Student: The target is a HicA family toxin from a type II toxin-antitoxin system of Acidobacteriota: MSLTEKQKRLLRTIVAEPAMADAKFGELQRLLTALGAKSIRGESGQMAFALPDGVLLALSWPNSQDAVRGYQLASLSQALRRAGLAEK

The starting binder is an antibody Fv, numbered sequentially along each chain: VH: QVQLVQSGAEVKKPGSSVKVSCKASGGSFSDEAISWVRQAPGQGLEWMGGIIPGFGRANYAQKFQGRVTITADESTSTAYMELSSLRSEDTAVYYCARGQLDLSDPDIIRLDAFDIWGQGTTVTVSS VL: QSALTQPASVSASPGQSITISCTGTSSNIGRYNSVSWYQQHPGKAPKLLIFDVSKRASGVSHRFSGSKSGNTASLTISGLQAEDEADYYCASSAGTFQYVFGTGTKVTVL

Structure prediction before any mutation:
Amino acid sequence: MSLTEKQKRLLRTIVAEPAMADAKFGELQRLLTALGAKSIRGESGQMAFALPDGVLLALSWPNSQDAVRGYQLASLSQALRRAGLAEK
Amino acid sequence: QVQLVQSGAEVKKPGSSVKVSCKASGGSFSDEAISWVRQAPGQGLEWMGGIIPGFGRANYAQKFQGRVTITADESTSTAYMELSSLRSEDTAVYYCARGQLDLSDPDIIRLDAFDIWGQGTTVTVSS
Amino acid sequence: QSALTQPASVSASPGQSITISCTGTSSNIGRYNSVSWYQQHPGKAPKLLIFDVSKRASGVSHRFSGSKSGNTASLTISGLQAEDEADYYCASSAGTFQYVFGTGTKVTVL
Repeated sequence: MSLTEKQKRLLRTIVAEPAMADAKFGELQRLLTALGAKSIRGESGQMAFALPDGVLLALSWPNSQDAVRGYQLASLSQALRRAGLAEK
Repeated sequence: QVQLVQSGAEVKKPGSSVKVSCKASGGSFSDEAISWVRQAPGQGLEWMGGIIPGFGRANYAQKFQGRVTITADESTSTAYMELSSLRSEDTAVYYCARGQLDLSDPDIIRLDAFDIWGQGTTVTVSS
Repeated sequence: QSALTQPASVSASPGQSITISCTGTSSNIGRYNSVSWYQQHPGKAPKLLIFDVSKRASGVSHRFSGSKSGNTASLTISGLQAEDEADYYCASSAGTFQYVFGTGTKVTVL
């Protein structure tokens, strides 16, 4: 798995300080894909992600240009830790 | 129009395995769960497990853990259920069904309801 | 997961109303608003009637209604008709990618 320097910085911020992370849904989707996640689409802007090692995360975004809200980033931080991706 | 078409009836000996197919047409195969539900003669419905084809990941009811394997092939829009070490009490009708997913909770992917069902596959296990 | 508990059978005359109970636990019915109800005529696959506790599936008669309170869900069939004679199953999400059916109820129209 190969992350850009921007993606590495974003990952570290989400894991360490999710409330301070500033990311659009599209940026997070690309980061999760680069980390090896698969995704499926739900209805009404819902998506679910399967991280490596079996951790599932369901998130809801109205569109890819919206800033992701802090509670969603906190959920993502927890999911990344459960998946063993927090130290990348 | 979404349809699920299952493979034909099977007669099996105890100790063998059976693999039932479920071909989906219409809809978004990769984004929705395919579940397997069995019904022994005169008995109720039992959820065996399911798969989300886009994830390639199955989950199973504890009763069937270790004997059932559920897989999916996105290229043919087909799900499979294989039950091993067959016993006479495995004689049943086996259904595939499309399960709606509830993604509103960020930490839980919930199966909600089965709106489309296959026609059922009768598996008879006889000595 | 243990099956959700339903009465084994319910009978009523045409035109009457019946209610089928479905009792689970705080880890399934009590936790999620995901109760569904299925109708099954002999020799046929189940048919979805109700989802999300109270929403009717497309094409389902308004004579069918669903509700829940605590760990118990209910299906009510009003204006009972001969074609309503069938087996009825409740079901619920039981956690992430887990599902449980009820024990089933045979409805007889007298």

How does it sit?

Tutor: Its heavy chain lies across the target's strands. In CDR-H2, F55 covers target K38, S39, I40, A48, F49, A50 and L56, I52 meets I40, and R57 hydrogen bonds to the backbone of target L51 and G54. D31 in CDR-H1 touches target I40 and R41, bonding to the latter's backbone. In CDR-H3, L103 rests on target Q46, M47 and A48, and I109 on A48 and L56. Heavy-chain P106 makes a backbone hydrogen bond with target A58, and heavy-chain D107 a salt bridge with target R82. All structures and outcomes here come from prediction, not measurement.

Student: With that as the parent, what does heavy-chain L103Y/S104A do?

Tutor: It is predicted to bind more weakly. In this CDR-H3 pair, leucine lies against target Q46, M47 and A48, while serine grazes Q46. The mutant cannot be placed reliably, so crowding by the larger tyrosine is only a guess.

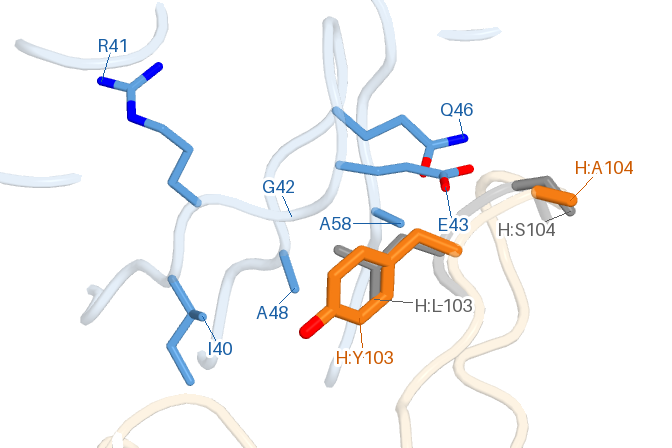
Heavy-chain L103Y/S104A near target Q46, A48 and A58, with old side chains gray, new ones orange and target residues blue. Here and below, any dashes link polar atoms that lie close in one sampled model; the discussion ignores those that don't recur across predictions.

Student: And heavy-chain I52F/L103R?

Tutor: Predicted affinity decreases, and the pose is again uncertain. A ring replaces the isoleucine touching target I40, and a charge replaces the leucine over target A48. Either could disturb a close nonpolar fit.

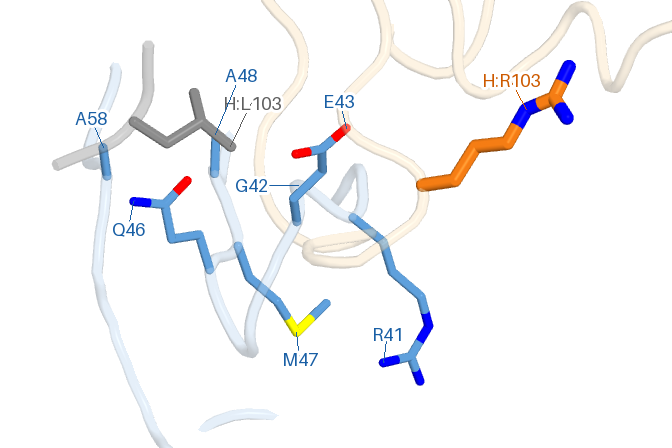
Heavy-chain L103R, laid onto the parent's pose, near target Q46, M47 and A48.

Student: What about heavy-chain F55Y/D105T?

Tutor: That is computed to be unfavorable. D105 in CDR-H3 only brushes target A58, whereas F55 spreads over the strands, where an added hydroxyl might lack a partner. Without a trustworthy pose, that remains conjecture.

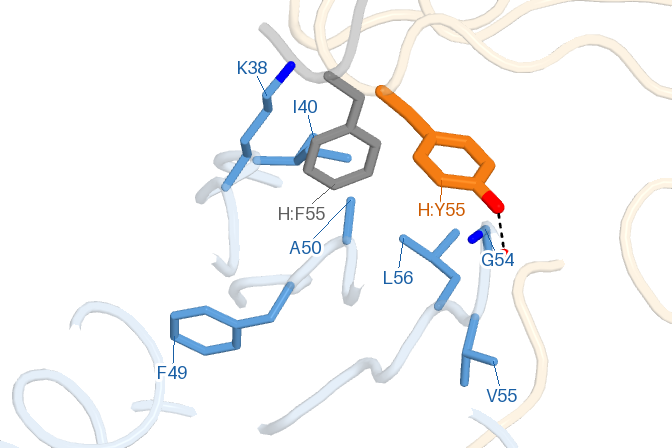
Heavy-chain F55Y near target K38, I40, A50 and L56.

Student: How does heavy-chain F55L/D112Q fare?

Tutor: It is predicted to bind more tightly and becomes the parent. Leucine keeps the phenylalanine's contacts except target L56, although heavy-chain D31 lets go of target R41. Position 112 in CDR-H3 loses a negative charge but has no lasting target contact in either form. The contacts don't explain the gain.

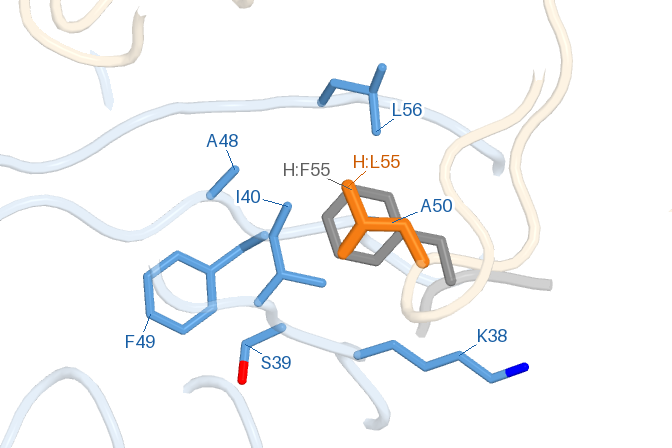
Heavy-chain F55L among target K38, I40, A48, A50 and L56.

Student: What happens with heavy-chain L55F/D102N?

Tutor: Predicted affinity is about unchanged, so the parent stays. Phenylalanine regains target L56 and heavy-chain D31 regains R41, but heavy-chain R57, D107 and I109 lose their contacts with target L56, S75 and A48, respectively. Position 102 in CDR-H3 stays clear of the target. Either hydrophobic residue seems acceptable at 55, which hints that D112Q contributes to the earlier gain.

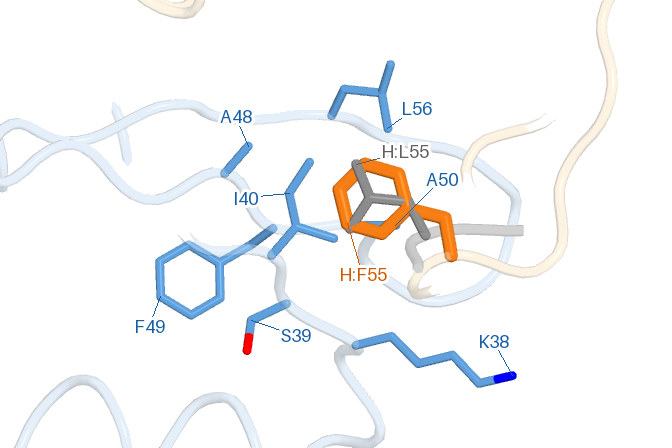
Heavy-chain L55F among target I40, A48, A50 and L56.

Student: And heavy-chain D102N/S104N?

Tutor: The pair is computed to be neutral and is not kept. N104 hydrogen bonds to target Q46, which serine only skims, while N102 has no lasting partner. The new bond may simply replace one to water.

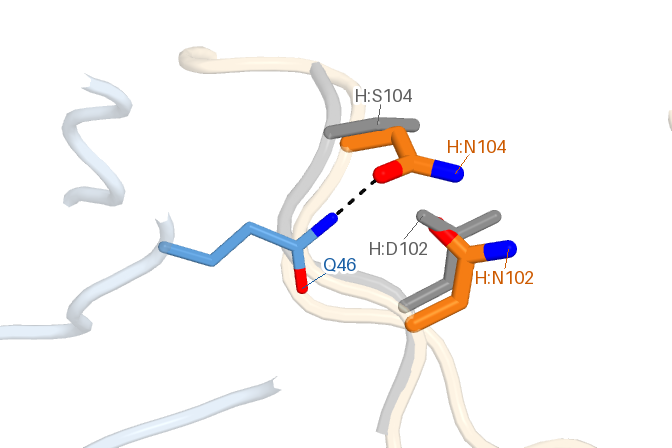
Heavy-chain D102N/S104N with target Q46.

Student: What does heavy-chain G54M/I109F do?

Tutor: Predicted affinity decreases sharply, and no dependable pose emerges. The CDR-H2 glycine lies just against target K38, S39 and I40, and the isoleucine sits on target A48 and L56. Both replacements add bulk, possibly more than these sites can hold.

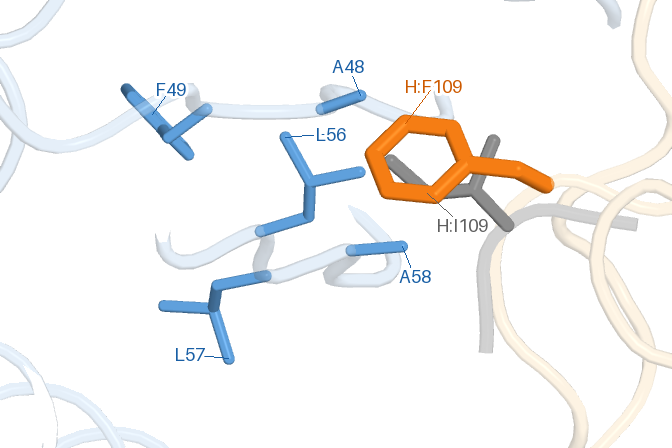
Heavy-chain I109F near target A48, L56 and A58.

Student: How about heavy-chain L55H/I108T?

Tutor: It is predicted to bind much more weakly, with its placement unresolved. Both mutations make a hydrophobic residue more polar. I108 in CDR-H3 hardly reaches target A58, so I suspect histidine suits the patch around target I40, A48 and A50 poorly, though the two aren't separated.

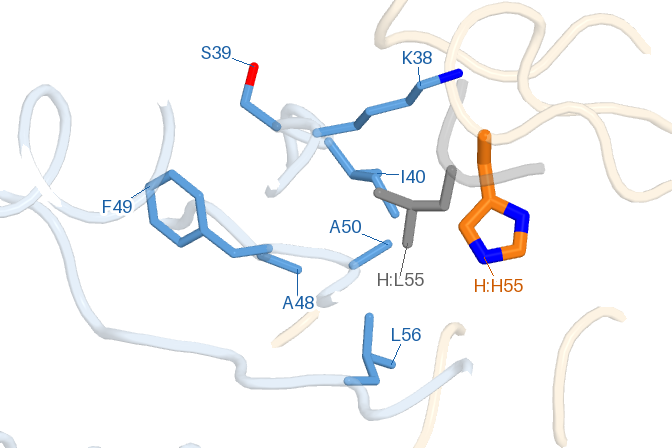
Heavy-chain L55H near target I40, A48 and A50.

Student: What comes of heavy-chain R57K/D105V?

Tutor: Predicted affinity holds roughly level, and the parent stays. Arginine here rests on target G54 and L56, while lysine keeps only L56. Valine, like aspartate, just brushes target A58. Neither arginine's particular head group nor the charge at 105 appears essential.

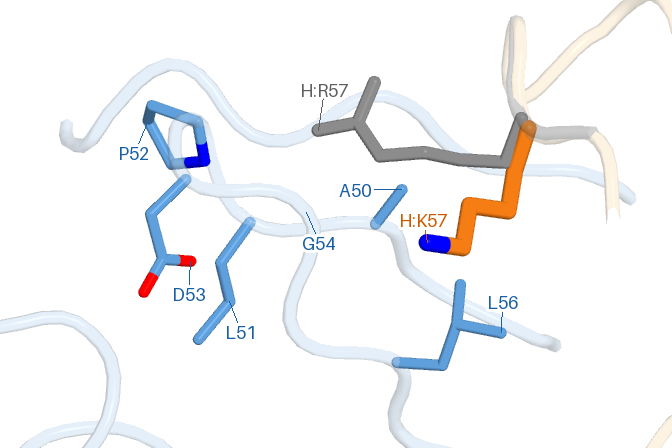
Heavy-chain R57K beside target G54 and L56.

Student: And heavy-chain R57Y/Q100L?

Tutor: This is computed to be strongly favorable and becomes the parent. Tyrosine covers the same target G54 and L56, perhaps better with a flat ring than a flexible, charged chain. In CDR-H3, L100 gives up glutamine's faint contact with target E43. Heavy-chain D31 recovers its bond to the target R41 backbone and heavy-chain P106 gains target S75, while heavy-chain I109 leaves A48. Neither mutation can take sole credit.

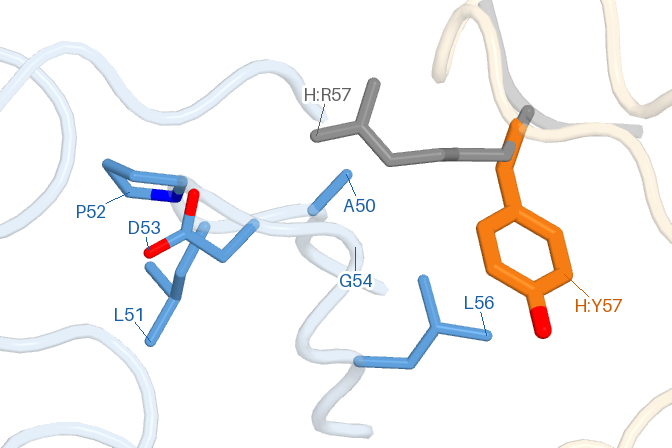
Heavy-chain R57Y beside target A50, G54 and L56.

Student: What about heavy-chain Y57F/P106E?

Tutor: Predicted affinity decreases steeply. F57 keeps target L56 but loses G54. Proline bonds through its backbone to target A58 and nestles against helical Y71, Q72 and S75; glutamate trades all that for a hydrogen bond to S75, while heavy-chain D107 loses its own. Losing the proline's fit is a plausible cause, though the missing tyrosine hydroxyl may also matter.

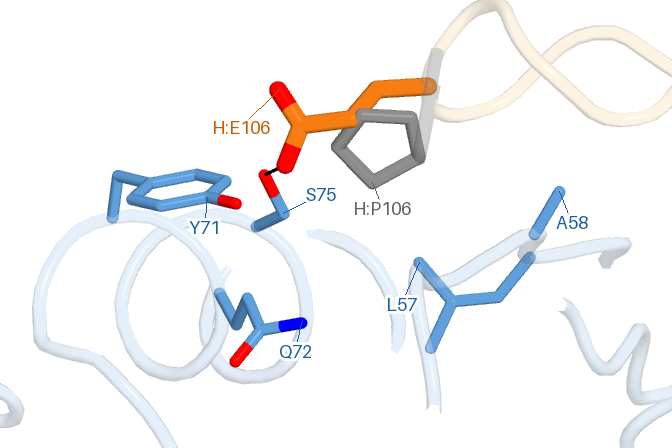
Heavy-chain P106E near target A58, Y71, Q72 and S75.

Student: How does heavy-chain L103F/D105E turn out?

Tutor: It is computed to be unfavorable. Phenylalanine adds target I40, R41, G42 and A58 to leucine's contacts, and E105 still only grazes A58. However, heavy-chain D31 and P106 lose their bonds to the target backbone, and P106 leaves S75. The ring may win its extra contacts by displacing neighboring parts of the interface.

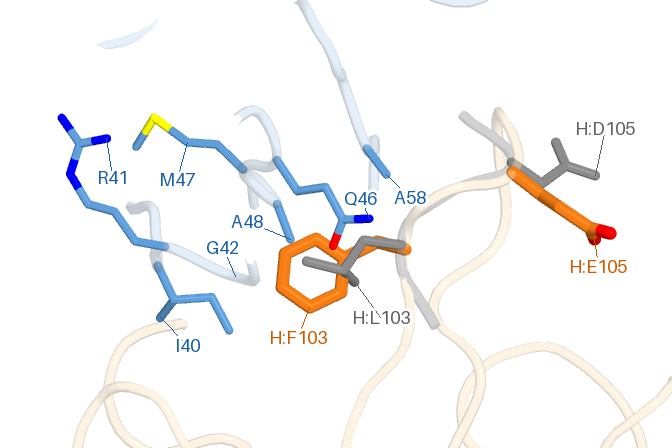
Heavy-chain L103F/D105E near target I40, R41, Q46, A48 and A58.

Student: What of heavy-chain G56S with light-chain Y99L?

Tutor: Predicted affinity increases, making this the parent. The CDR-H2 glycine scarcely meets target K38, whereas serine leans against it and forms a hydrogen bond, a natural role for a hydroxyl beside lysine. Light-chain position 99 in CDR-L3 has no lasting target contact either way. Serine offers the visible explanation, but an indirect light-chain effect is possible.

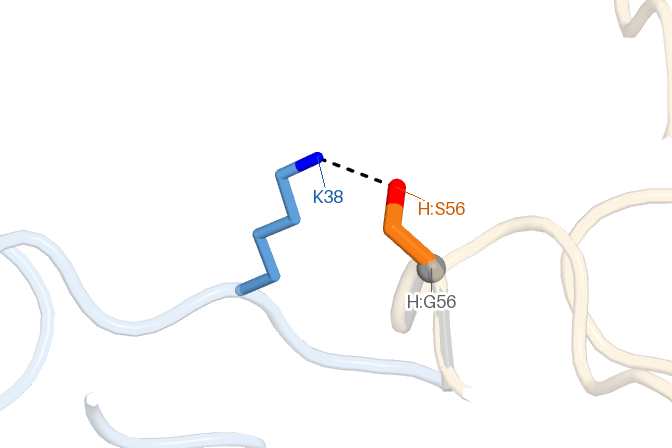
Heavy-chain G56S beside target K38.

Student: And heavy-chain G54A with light-chain T96G?

Tutor: That mutant is predicted to bind far more weakly. Alanine skims target K38 and I40 but no longer S39, and the CDR-L3 mutation removes a faint contact with target L56. Heavy-chain D31 loses both target I40 and R41. Even a methyl at 54 may upset the fit, though the light-chain glycine could also loosen its loop.

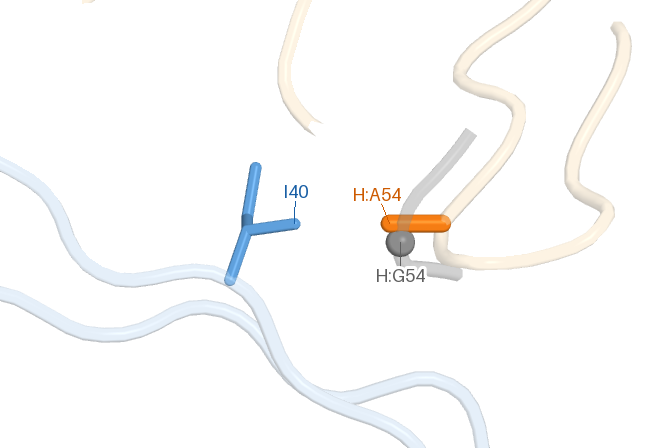
Heavy-chain G54A beside target I40.

Student: What does heavy-chain D105W with light-chain T96V do?

Tutor: It is computed to be strongly unfavorable. Tryptophan reaches target Y71, where aspartate only brushes A58, and valine keeps threonine's faint touch on target L56. Meanwhile heavy-chain D31 loses its packing against target R41, Y57 leaves G54, and D107 loses its bond to S75. The bulky ring may be unsettling established contacts.

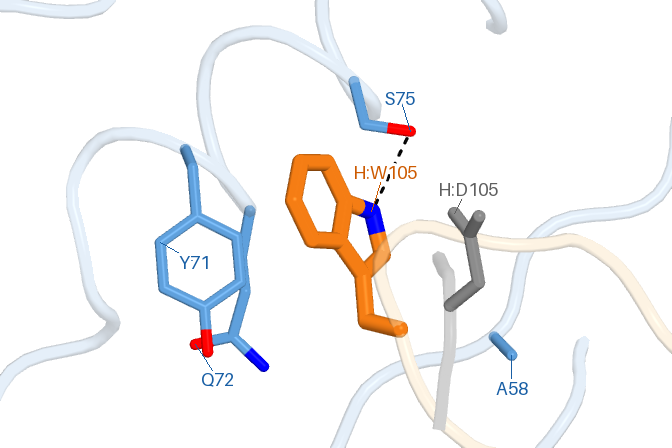
Heavy-chain D105W near target A58, Y71, Q72 and S75.

Student: How about heavy-chain D105S/P106A?

Tutor: Predicted affinity decreases greatly. Serine grazes target A58 as aspartate does. Alanine keeps the backbone bond to A58 but loses target Y71, Q72 and S75, and heavy-chain Y57 slips off target G54. Since valine at 105 is tolerated in an earlier mutant, the likelier cause is losing proline's packing and rigidity.

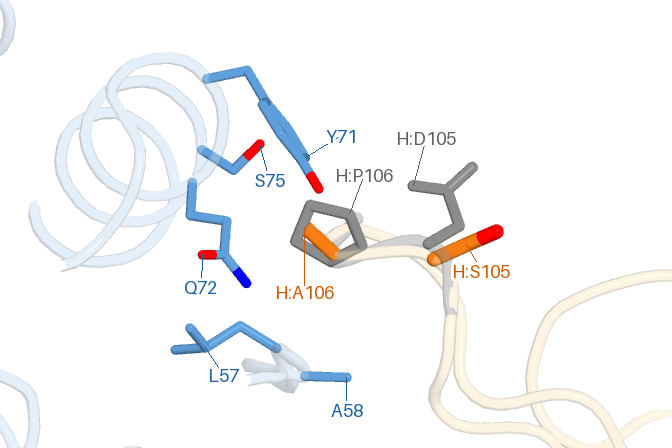
Heavy-chain D105S/P106A near target A58, Y71, Q72 and S75.

Student: And heavy-chain G54D/Y57K?

Tutor: It is predicted to bind much more weakly, and the pose shifts. Aspartate presses against target K38, while lysine loses tyrosine's hold on target G54 and L56. Heavy-chain L55 leaves target S39 and A48. Heavy-chain L101 gains a backbone bond with target E43, but heavy-chain D102 ends up near that like charge. Filling the glycine's space and removing the ring could both contribute.

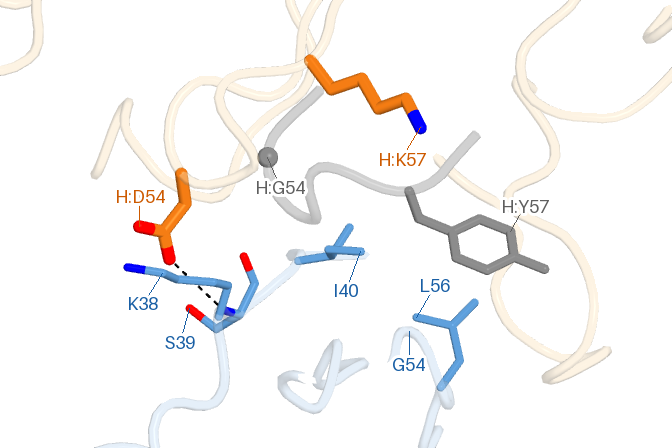
Heavy-chain G54D/Y57K near target K38, I40, G54 and L56.

Student: Which design is best overall?

Tutor: The one carrying heavy-chain F55L/G56S/R57Y/Q100L/D112Q and light-chain Y99L. It is predicted to bind far more tightly than the start, with a confidently modelled interface.

Its sequence is: VH: QVQLVQSGAEVKKPGSSVKVSCKASGGSFSDEAISWVRQAPGQGLEWMGGIIPGLSYANYAQKFQGRVTITADESTSTAYMELSSLRSEDTAVYYCARGLLDLSDPDIIRLQAFDIWGQGTTVTVSS VL: QSALTQPASVSASPGQSITISCTGTSSNIGRYNSVSWYQQHPGKAPKLLIFDVSKRASGVSHRFSGSKSGNTASLTISGLQAEDEADYYCASSAGTFQLVFGTGTKVTVL

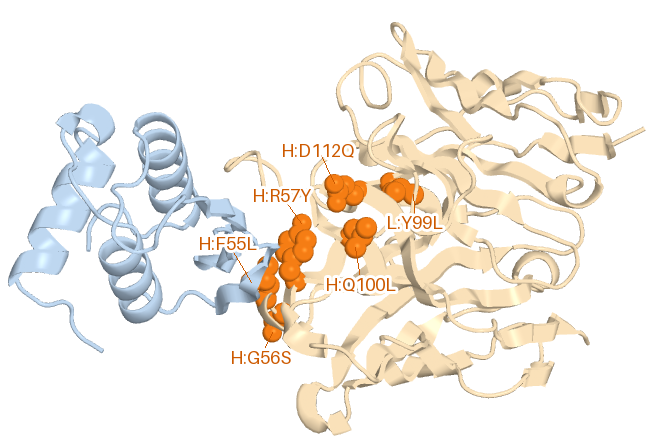
The final complex, with the target pale blue, the binder pale orange and side chains that differ from the start as orange spheres.

Student: So what does this target want from a binder?

Tutor: The predictions favor heavy-chain loops that fit closely over its strands and reach the nearby helix. In CDR-H2, that means leucine or phenylalanine at 55 over target I40, A48 and A50, a small hydrogen-bonding serine at 56 beside target K38, and tyrosine at 57 against target G54 and L56. In CDR-H3, they favor leucine at 103 and proline at 106, which bonds to the target A58 backbone and rests on Y71, Q72 and S75. Heavy-chain I52 and I109 add nonpolar packing, while D31 and D107 bond to target R41 and S75. Heavy-chain L100 and Q112 and light-chain L99 come with the predicted gains, though any role is probably indirect.

The predictions disfavor mutants that give heavy-chain 54 a side chain, make 55 more polar, enlarge 103, put tryptophan at 105 or replace the proline at 106. Because mutations come in pairs, these are patterns rather than isolated effects. Throughout, the predictions favor preserving the existing fit over adding contacts at its expense.